The target is a non-specific serine/threonine protein kinase from Planctomycetota.

Target sequence: MTRVYLARPAEAENSPGSYAVKSLKREWWNEPNAIEMQRREAWVGQRVHSPHVAAVLSAGLTAPPYYTVMPRLEGKTAAELLASGAKPALPVALWIARQAAQGLDAIWRTVGMIHGDVKPANLMVGPDGHTTLLDLGFCQSPRDSKSWAERPVVGTLRYLAPERVTSAMTIDIRSDLYSLGVTLYELIAGRPPHDGDTPAALIHQHRSQRPECIRSVAPHTPKPVASLIHRLMAKDPLRRPATPEEVVNELAPLEIECFGLR

Starting minibinder sequence: MSEKLRRFKKILRSLRDDFSEEEIEEALEIIEKFLSSSSSFSAWSSSSGGGSSYRRNQIREFLDDIDSMSPEQIKKYAKAFLKFAKSR

This is the structural model for those sequences.
């Protein structure tokens, strides 16, 4: 995992809240994987033009100090908002998930990559509810992944699709849709569907253990919402929605149906 | 905003085989209520306060996107508004 500083550029003093500089800490300057993650973030963030994906405006990544320049995003992450002790209203949870799916669709259609680390901590939620995918350093192409067994597991185990931890399986955008399902489950239930205390327990839960039905932990969840969440978390990727666009099209009417719910 | 609501109404009327005039008017009344809504649609949760900005912005986003939607998408959303109306 790469640590980054969020800092204001010198130009921000003359521009109201315009920019952020993401600088690689000095202790990581000799870590090729950390530098590669930041280069990948810059490469993706400069090419994907979506209101739901964090943009990269410029970068200095050929020699230290290593940095990217990004538009400043106002708000809090969905993880910070959950940690404050309140769950989102159901239509807001669906809206955040739909906007995340729109960002995943933009990455997939533009550069043929998965995000690779979908979770509440990577969803910036603005004061108006606008949601932006953060942290493009985990982005990967399925075509560049000839042997997933030889690659380090990247991303966050609590949200990882079972195929990400199974050496013989190929990876595509449906891995992100699984992580989105886990994220949406957590937004609605107030806790993730799998909470094992060890890496081995989490891997087992994702591979083999059926999550508790969302309606058992959040009884006000409408059946079509519950059905979509559990389809997203299907162990077999082929039983999930095929694309982020399909998820967007399923979520939008459900948001509307739920507008009166808490 | 009222221009986009008028356009949505016009599109729903062109889909009249799926919706009665009474159903169309109910859906439009609900949308107008949400667009003018009070703090009952708070930002993060119903108990967080801060007014109705998130849900109002959800509906504004929908209305802003109408011109890029297919007739099938518009039908689906109209049916969702009517389901919401009937569940009240």
């Amino acid at each position: 995992m790469t640590r980054v500083y969020l800092a204001r550029p010198a130009e921000a003093e003359n521009s109201p809240g315009s920019y952020a500089v993401k600088s690689l800490k000095r202790e990581w300057w000799n870590e090729p994987n950390a530098i590669e993650m930041q280069r990948r973030e810059a490469w993706v963030g400069q090419r994907v033009h979506s209101p739901h994906v964090a943009a990269v405006l410029s970068a200095g990544l050929t020699a230290p100090p290593y940095y990217t320049v990004m538009p400043r995003l106002e708000g809090k992450t969905a993880a910070e908002l959950l940690a404050s002790g309140a769950k989102p209203a159901l239509p807001v949870a669906l809206w955040i998930a739909r906007q995340a799916a729109q960002g995943l669709d933009a990455i997939w259609r533009t550069v043929g990559m998965i995000h690779g680390d979908v979770k509440p901590a990577n969803l910036m939620v603005g004061p108006d509810g606008h949601t932006t995918l953060l942290d493009l350093g985990f982005c990967q192409s399925p075509r560049d992944s000839k042997s997933w067994a030889e690659r380090p597991v990247v991303g966050t185990l609590r949200y990882l699709a079972p195929e990400r931890v199974t050496s013989a399986m190929t990876i595509d955008i449906r891995s992100d849709l699984y992580s989105l399902g886990v994220t949406l489950y957590e937004l609605i239930a107030g806790r993730p569907p799998h909470d094992g205390d060890t890496p081995a327990a989490l891997i087992h839960q994702h591979r083999s253990q059926r999550p508790e039905c969302i309606r058992s932990v959040a009884p006000h969840t409408p059946k079509p919402v519950a059905s979509l969440i559990h389809r997203l978390m299907a162990k077999d990727p082929l039983r999930r929605p095929a694309t982020p666009e399909e998820v967007v099209n399923e979520l939008a009417p459900l948001e509307i149906e739920c507008f009166g719910l808490r | 905003m009222s221009e986009k609501l008028r356009r949505f109404k016009k599109i729903l009327r062109s889909l009249r085989d799926d919706f009665s005039e009474e159903e169309i008017e109910e859906a439009l009344e609900i949308i107008e209520k949400f667009l003018s809504s009070s703090s009952s649609f708070s930002a993060w949760s119903s108990s967080s306060g801060g007014g109705s900005s998130y849900r109002r912005n959800q509906i504004r986003e929908f209305l802003d996107d109408i011109d890029s939607m297919s007739p099938e998408q518009i039908k689906k959303y109209a049916k969702a508004f009517l389901k919401f109306a009937k569940s009240r």

All structures and changes in binding described here were predicted, not measured.

The first variant combined Y77F, A80P, F81Y and F84Y, and was predicted to underperform the starting design, which remained the baseline. These positions in the binder's fourth helix had rested against target P253, I256, E257, F259 and G260. The variant could not be placed reliably on the target. Proline within a helix removes a backbone hydrogen bond, so A80P may have distorted this surface, although the aromatic changes could also have contributed.

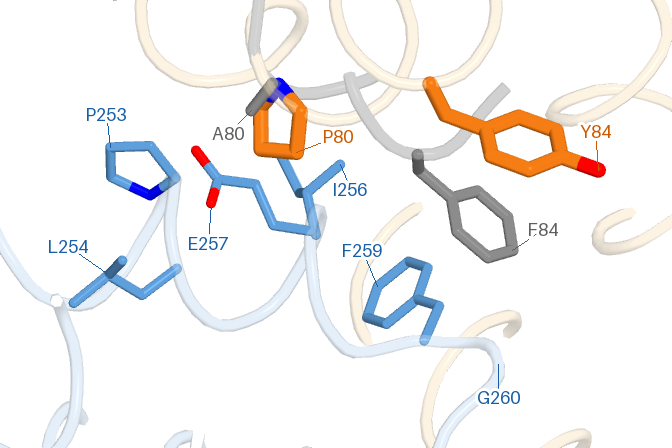
F84Y and A80P, laid onto the earlier pose near target P253, I256, E257 and F259, with old side chains gray, new ones orange and target residues blue. Throughout, dashed lines are the polar contacts of just the one model drawn; only those that persist from model to model count as bonds in the text.

For S45N, S46V and Y54L, the prediction was an equivalent binder, and the baseline was kept. In the binder's third helix, L54 still touched target V92, W95 and D128, but lacked the tyrosine's wider reach and its hydrogen bond to the G126 backbone. Loop residue V46 gained contact with target P88, while N45 had no steady partner. Gains and losses may have cancelled.

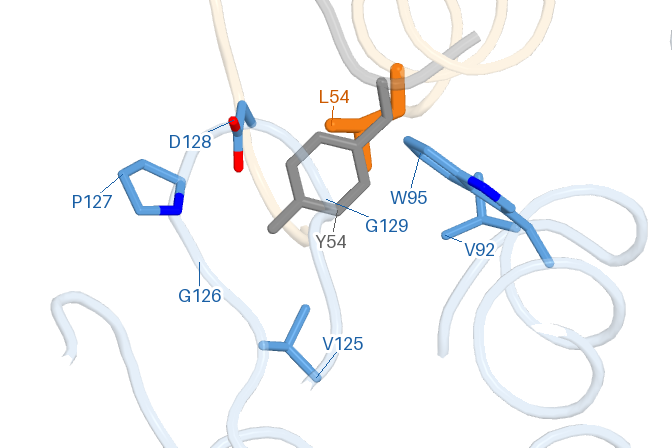
Y54L beside target V92, W95, G126 and D128.

Versus the baseline, the variant carrying W44F, R55L, Q58A and Y77W was probably the weaker binder, as modelled. It had no dependable placement and was dropped. Binder R55 had hydrogen-bonded to the backbone of target F259 and L261, and Q58 to target E255. Leucine and alanine side chains cannot make such bonds, a plausible cost, though both aromatic mutations also altered packing positions.

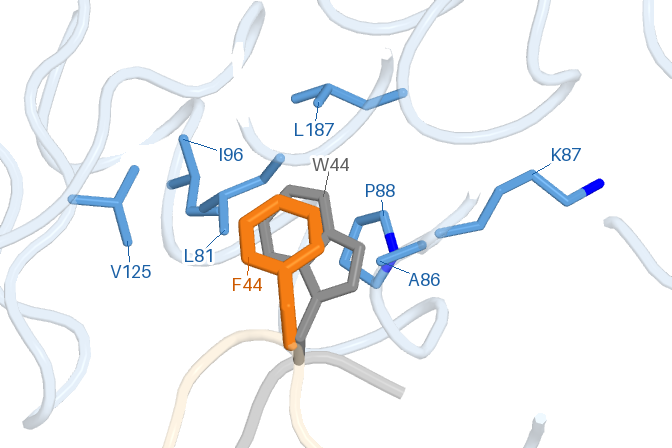
W44F among target L81, A86, K87, P88 and I96.

The set I59A, Q73E and K76E was also predicted to fall short of the baseline. Binder I59 had lain against target F259 and K76 against P253, while Q73 grazed N249. The new pose was uncertain, but a smaller hydrophobic side chain and added negative charge near target E255 and E257 were possible liabilities.

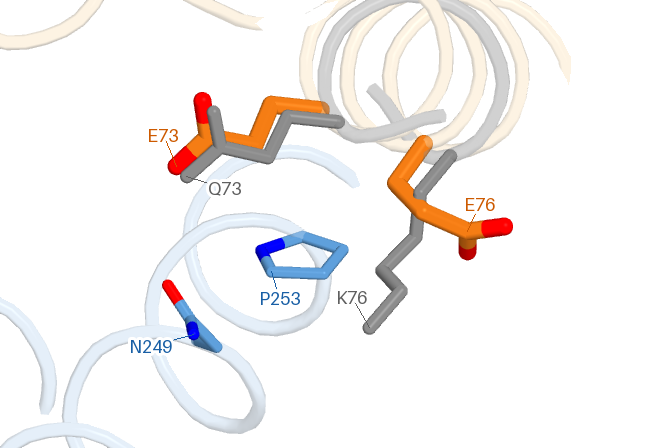
K76E and Q73E, laid onto the earlier pose near target N249 and P253.

For F41Y, I59E, E61R and K83E, the computed verdict was impaired binding, again without a trustworthy pose. Binder E61 had formed a salt bridge with target R98, and K83 with target E257. Reversing both charges would set like against like, while I59E put a charge where target F259 had met a hydrophobic partner. The baseline stood.

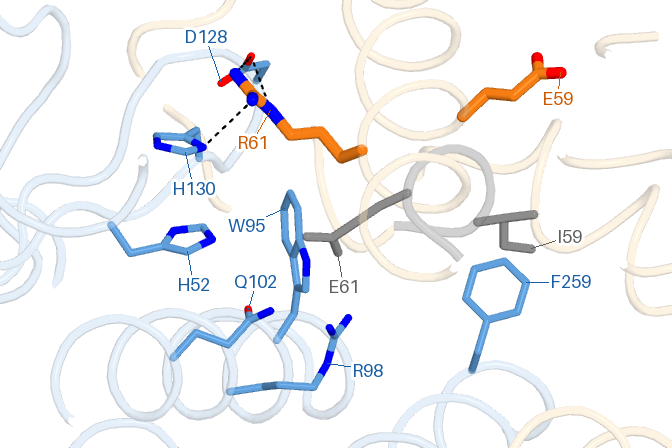
E61R and I59E near target W95, R98 and F259.

Versus the baseline, N57K was predicted to be the stronger binder. The asparagine, in the third helix, had touched target W95 and hydrogen-bonded to the D128 backbone. Lysine kept the W95 contact and formed a salt bridge with D128, suggesting that a long chain with a positive tip suited this pairing of ring and acid. The pose shifted, and binder Y54 traded its contacts with target G126, P127 and D128 for P91. This variant became the baseline.

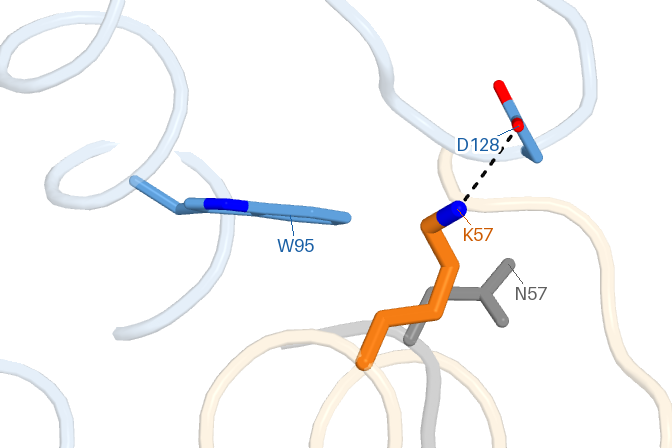
N57K beside target W95 and D128.

Together, R55L, Q58R, I66L and I74L were predicted to underperform the baseline by a wide margin, and were discarded. No reliable pose emerged. R55L removed a side chain suited to bonding with the target F259 backbone, and Q58R may have brought positive charge too near target R98. Binder I66 and I74 had no steady target contacts, so any effect there was probably indirect.

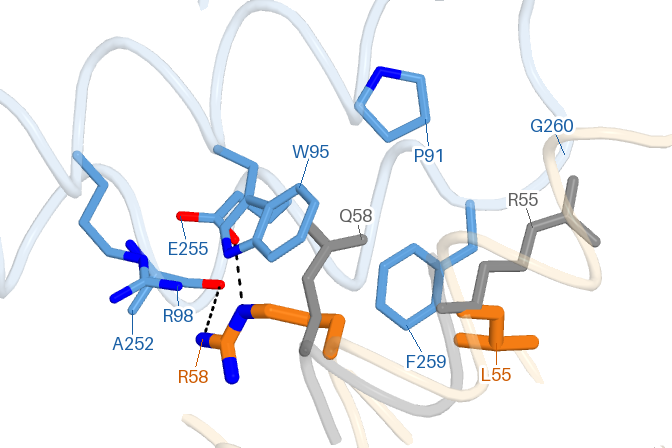
Q58R and R55L near target W95, R98, E255 and F259.

For G51M, Y54F, Q58W and E61L, all in the third helix, the prediction was an improved binder. W58 retained the glutamine's contacts with target W95 and F259 and its hydrogen bond to E255, while also reaching A252 and I256. F54 added target F259 to its partners, and M51 reached A89. L61 still touched target W95 but gave up a hydrogen bond to it and the R98 salt bridge. Broader hydrophobic packing apparently outweighed these losses, and all four mutations were carried forward.

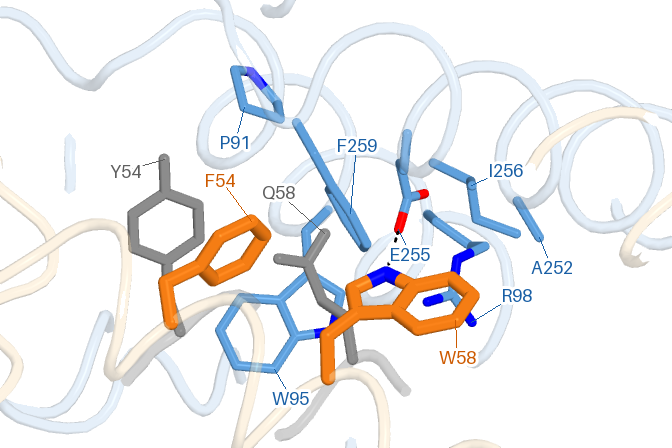
Q58W and Y54F near target P91, W95, E255, I256 and F259.

Versus this baseline, the F34T, R55L, K76N and F84L variant was expected to bind more weakly and was set aside. T34, in the binder's second helix, lost contact with target F259. L55 touched that ring but no longer bonded to the backbone, and N76 only brushed target P253. L84 kept F259 and added L261, which seemingly did not compensate.

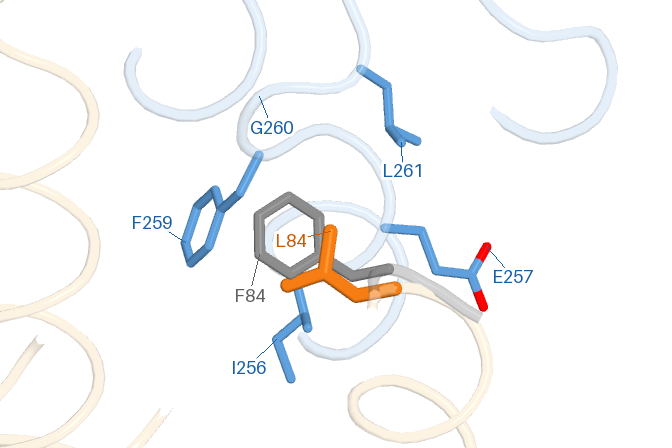
F84L near target I256, F259 and L261.

The set F34Y, K57Q, L61F and Y77W was predicted to fall far below the baseline and was not kept. Q57 lost the salt bridge to target D128 and the W95 contact. W77, though larger than tyrosine, kept only target A252, losing P253 and I256, and Y34 scarcely reached F259. These losses probably outweighed the new contacts of F61 with target D128 and H130.

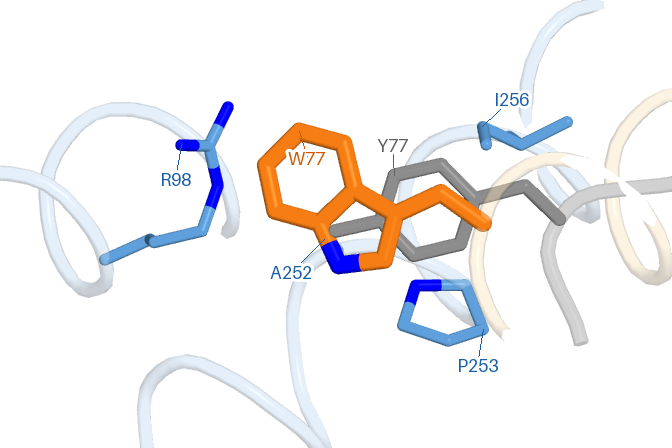
Y77W near target A252, P253 and I256.

For A43P, S46Q and S48E, the computed verdict was improved binding, and the variant became the baseline. In the binder's loop, P43 exchanged a backbone hydrogen bond with target P127 for packing against V125, P127 and G129. Q46 kept its backbone bond to target R262, added one to the K87 backbone and lay against A89. E48, at the start of the third helix, turned a glancing contact with R262 into a salt bridge. A stiffer loop and longer polar side chains may both have helped, despite binder R55 now lying near the like-charged R262.

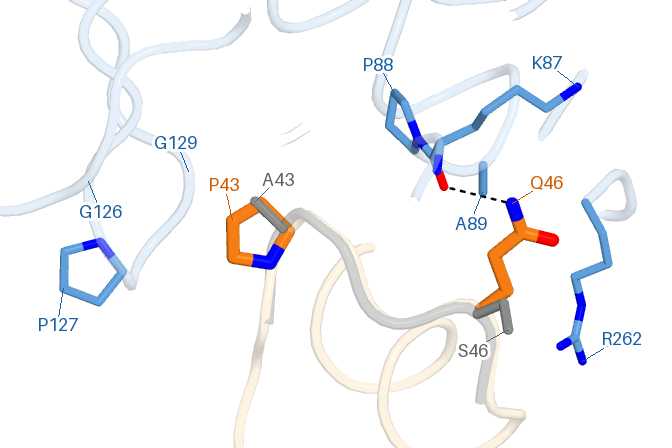
A43P and S46Q near target K87, A89, P127, G129 and R262.

Versus the baseline, the I59Y, K76P, Y77F and F81S variant was probably weaker in predicted binding, and was dropped. Y59 kept contact with target F259, but the fourth helix lost much of its grip. P76 lacked the lysine's hydrogen bond to the target N249 backbone, F77 no longer reached P253, and S81 appeared too small to cover I256 and F259.

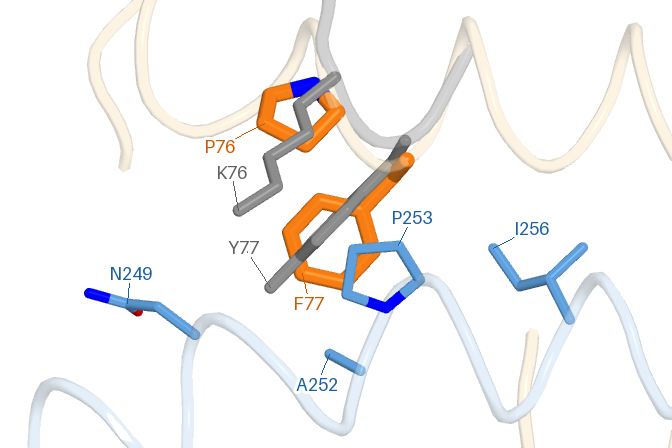
Y77F and K76P near target N249, A252, P253 and I256.

Combined, F41L, P43F, F54L and K57I were predicted to underperform the baseline severely. I57 could not form the salt bridge to target D128, L41 lost W95 and D128, and L54 lost P91. F43 gained target V92 and W95, but neighboring binder W44 shed several contacts, suggesting a displaced loop. The baseline was retained.

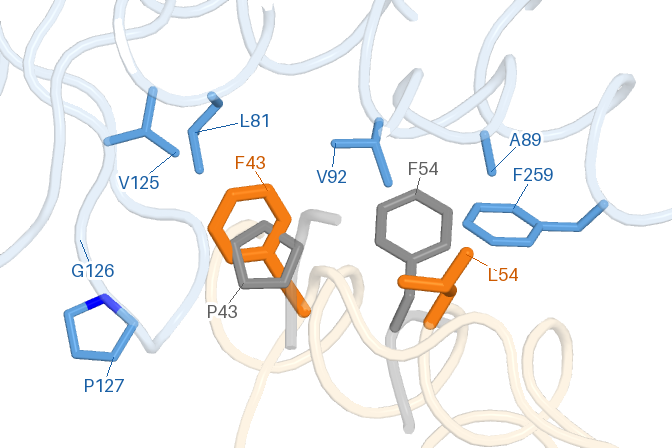
P43F and F54L near target V92, V125, P127 and F259.

For E26K, W44F and F84Y, the prediction was equivalent binding, leaving the baseline unchanged. F44 occupied the tryptophan's pocket at target L81, P88 and I96, gaining L82 but losing A78, V125, L187 and a hydrogen bond to the A86 backbone. Y84 kept target F259 but lost I256, and position 26 stayed clear of the target. The pocket seemed to accept either ring.

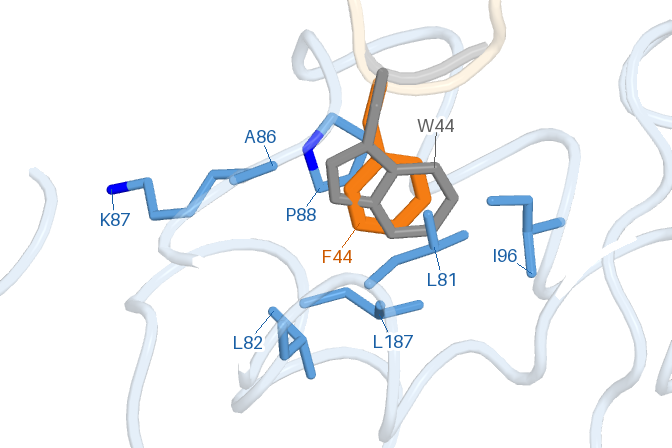
W44F among target L81, L82, P88, I96 and L187.

Versus the baseline, the E26K, Q46F, F54M and K57R variant was modelled as a much weaker binder and was rejected. Its pose shifted. F46 lost the glutamine's hydrogen bonds and packing, and M54 kept only target V92. R57 touched target D128 without forming a salt bridge and lost W95, so positive charge alone apparently did not guarantee the lysine's interactions.

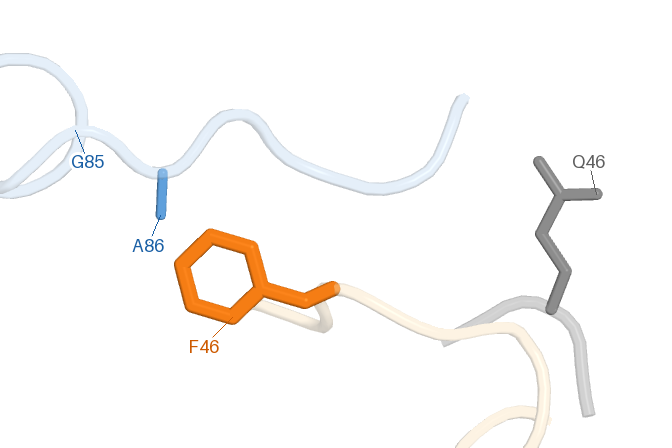
Q46F near target G85 and A86, with the old binder laid onto the new pose.

The set F19A, E26K, W44F and R88Q was predicted to outperform the baseline and was adopted. F44 made the same contacts as in the earlier, equivalent variant, and binder F84 gained target G260. Binder positions 19, 26 and 88 had no steady target contact before or after, so the contacts left the gain largely unexplained.

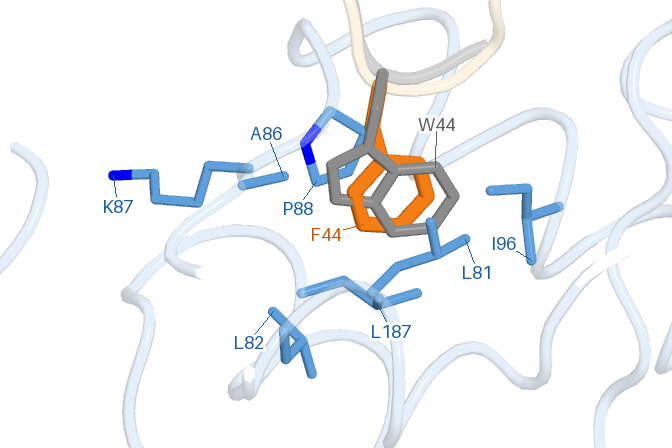
W44F among target L81, L82, A86, P88 and I96.

This last variant was the best overall, with a confidently modelled interface and far better predicted binding than the starting design.

Final sequence: MSEKLRRFKKILRSLRDDASEEEIEKALEIIEKFLSSSSSFSPFSQSEGGMSSFRRKWIRLFLDDIDSMSPEQIKKYAKAFLKFAKSQ

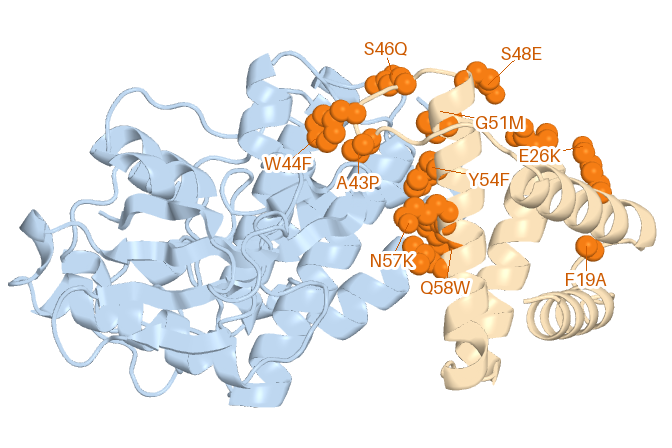
The final complex, with the target pale blue, the binder pale orange and side chains differing from the start as orange spheres.

The predictions favored broad hydrophobic coverage of target W95, I256 and F259, supplied by aromatic side chains at binder positions 34, 41, 54, 58, 77, 81 and 84. In the loop, they favored proline at 43, an aromatic ring at 44 for the target's L81 and I96 pocket, and glutamine at 46 for backbone hydrogen bonds. Around this core, they favored matched charges: binder K57 with target D128, E48 with R262, and K83 with E257. Only N57K was tested alone, and every later variant replacing that lysine fared far worse in prediction. The other preferences were inferred from grouped mutations, which argued against proline in the fourth helix, reversing paired charges, shrinking the side chains around target F259, and replacing binder R55 or Y77.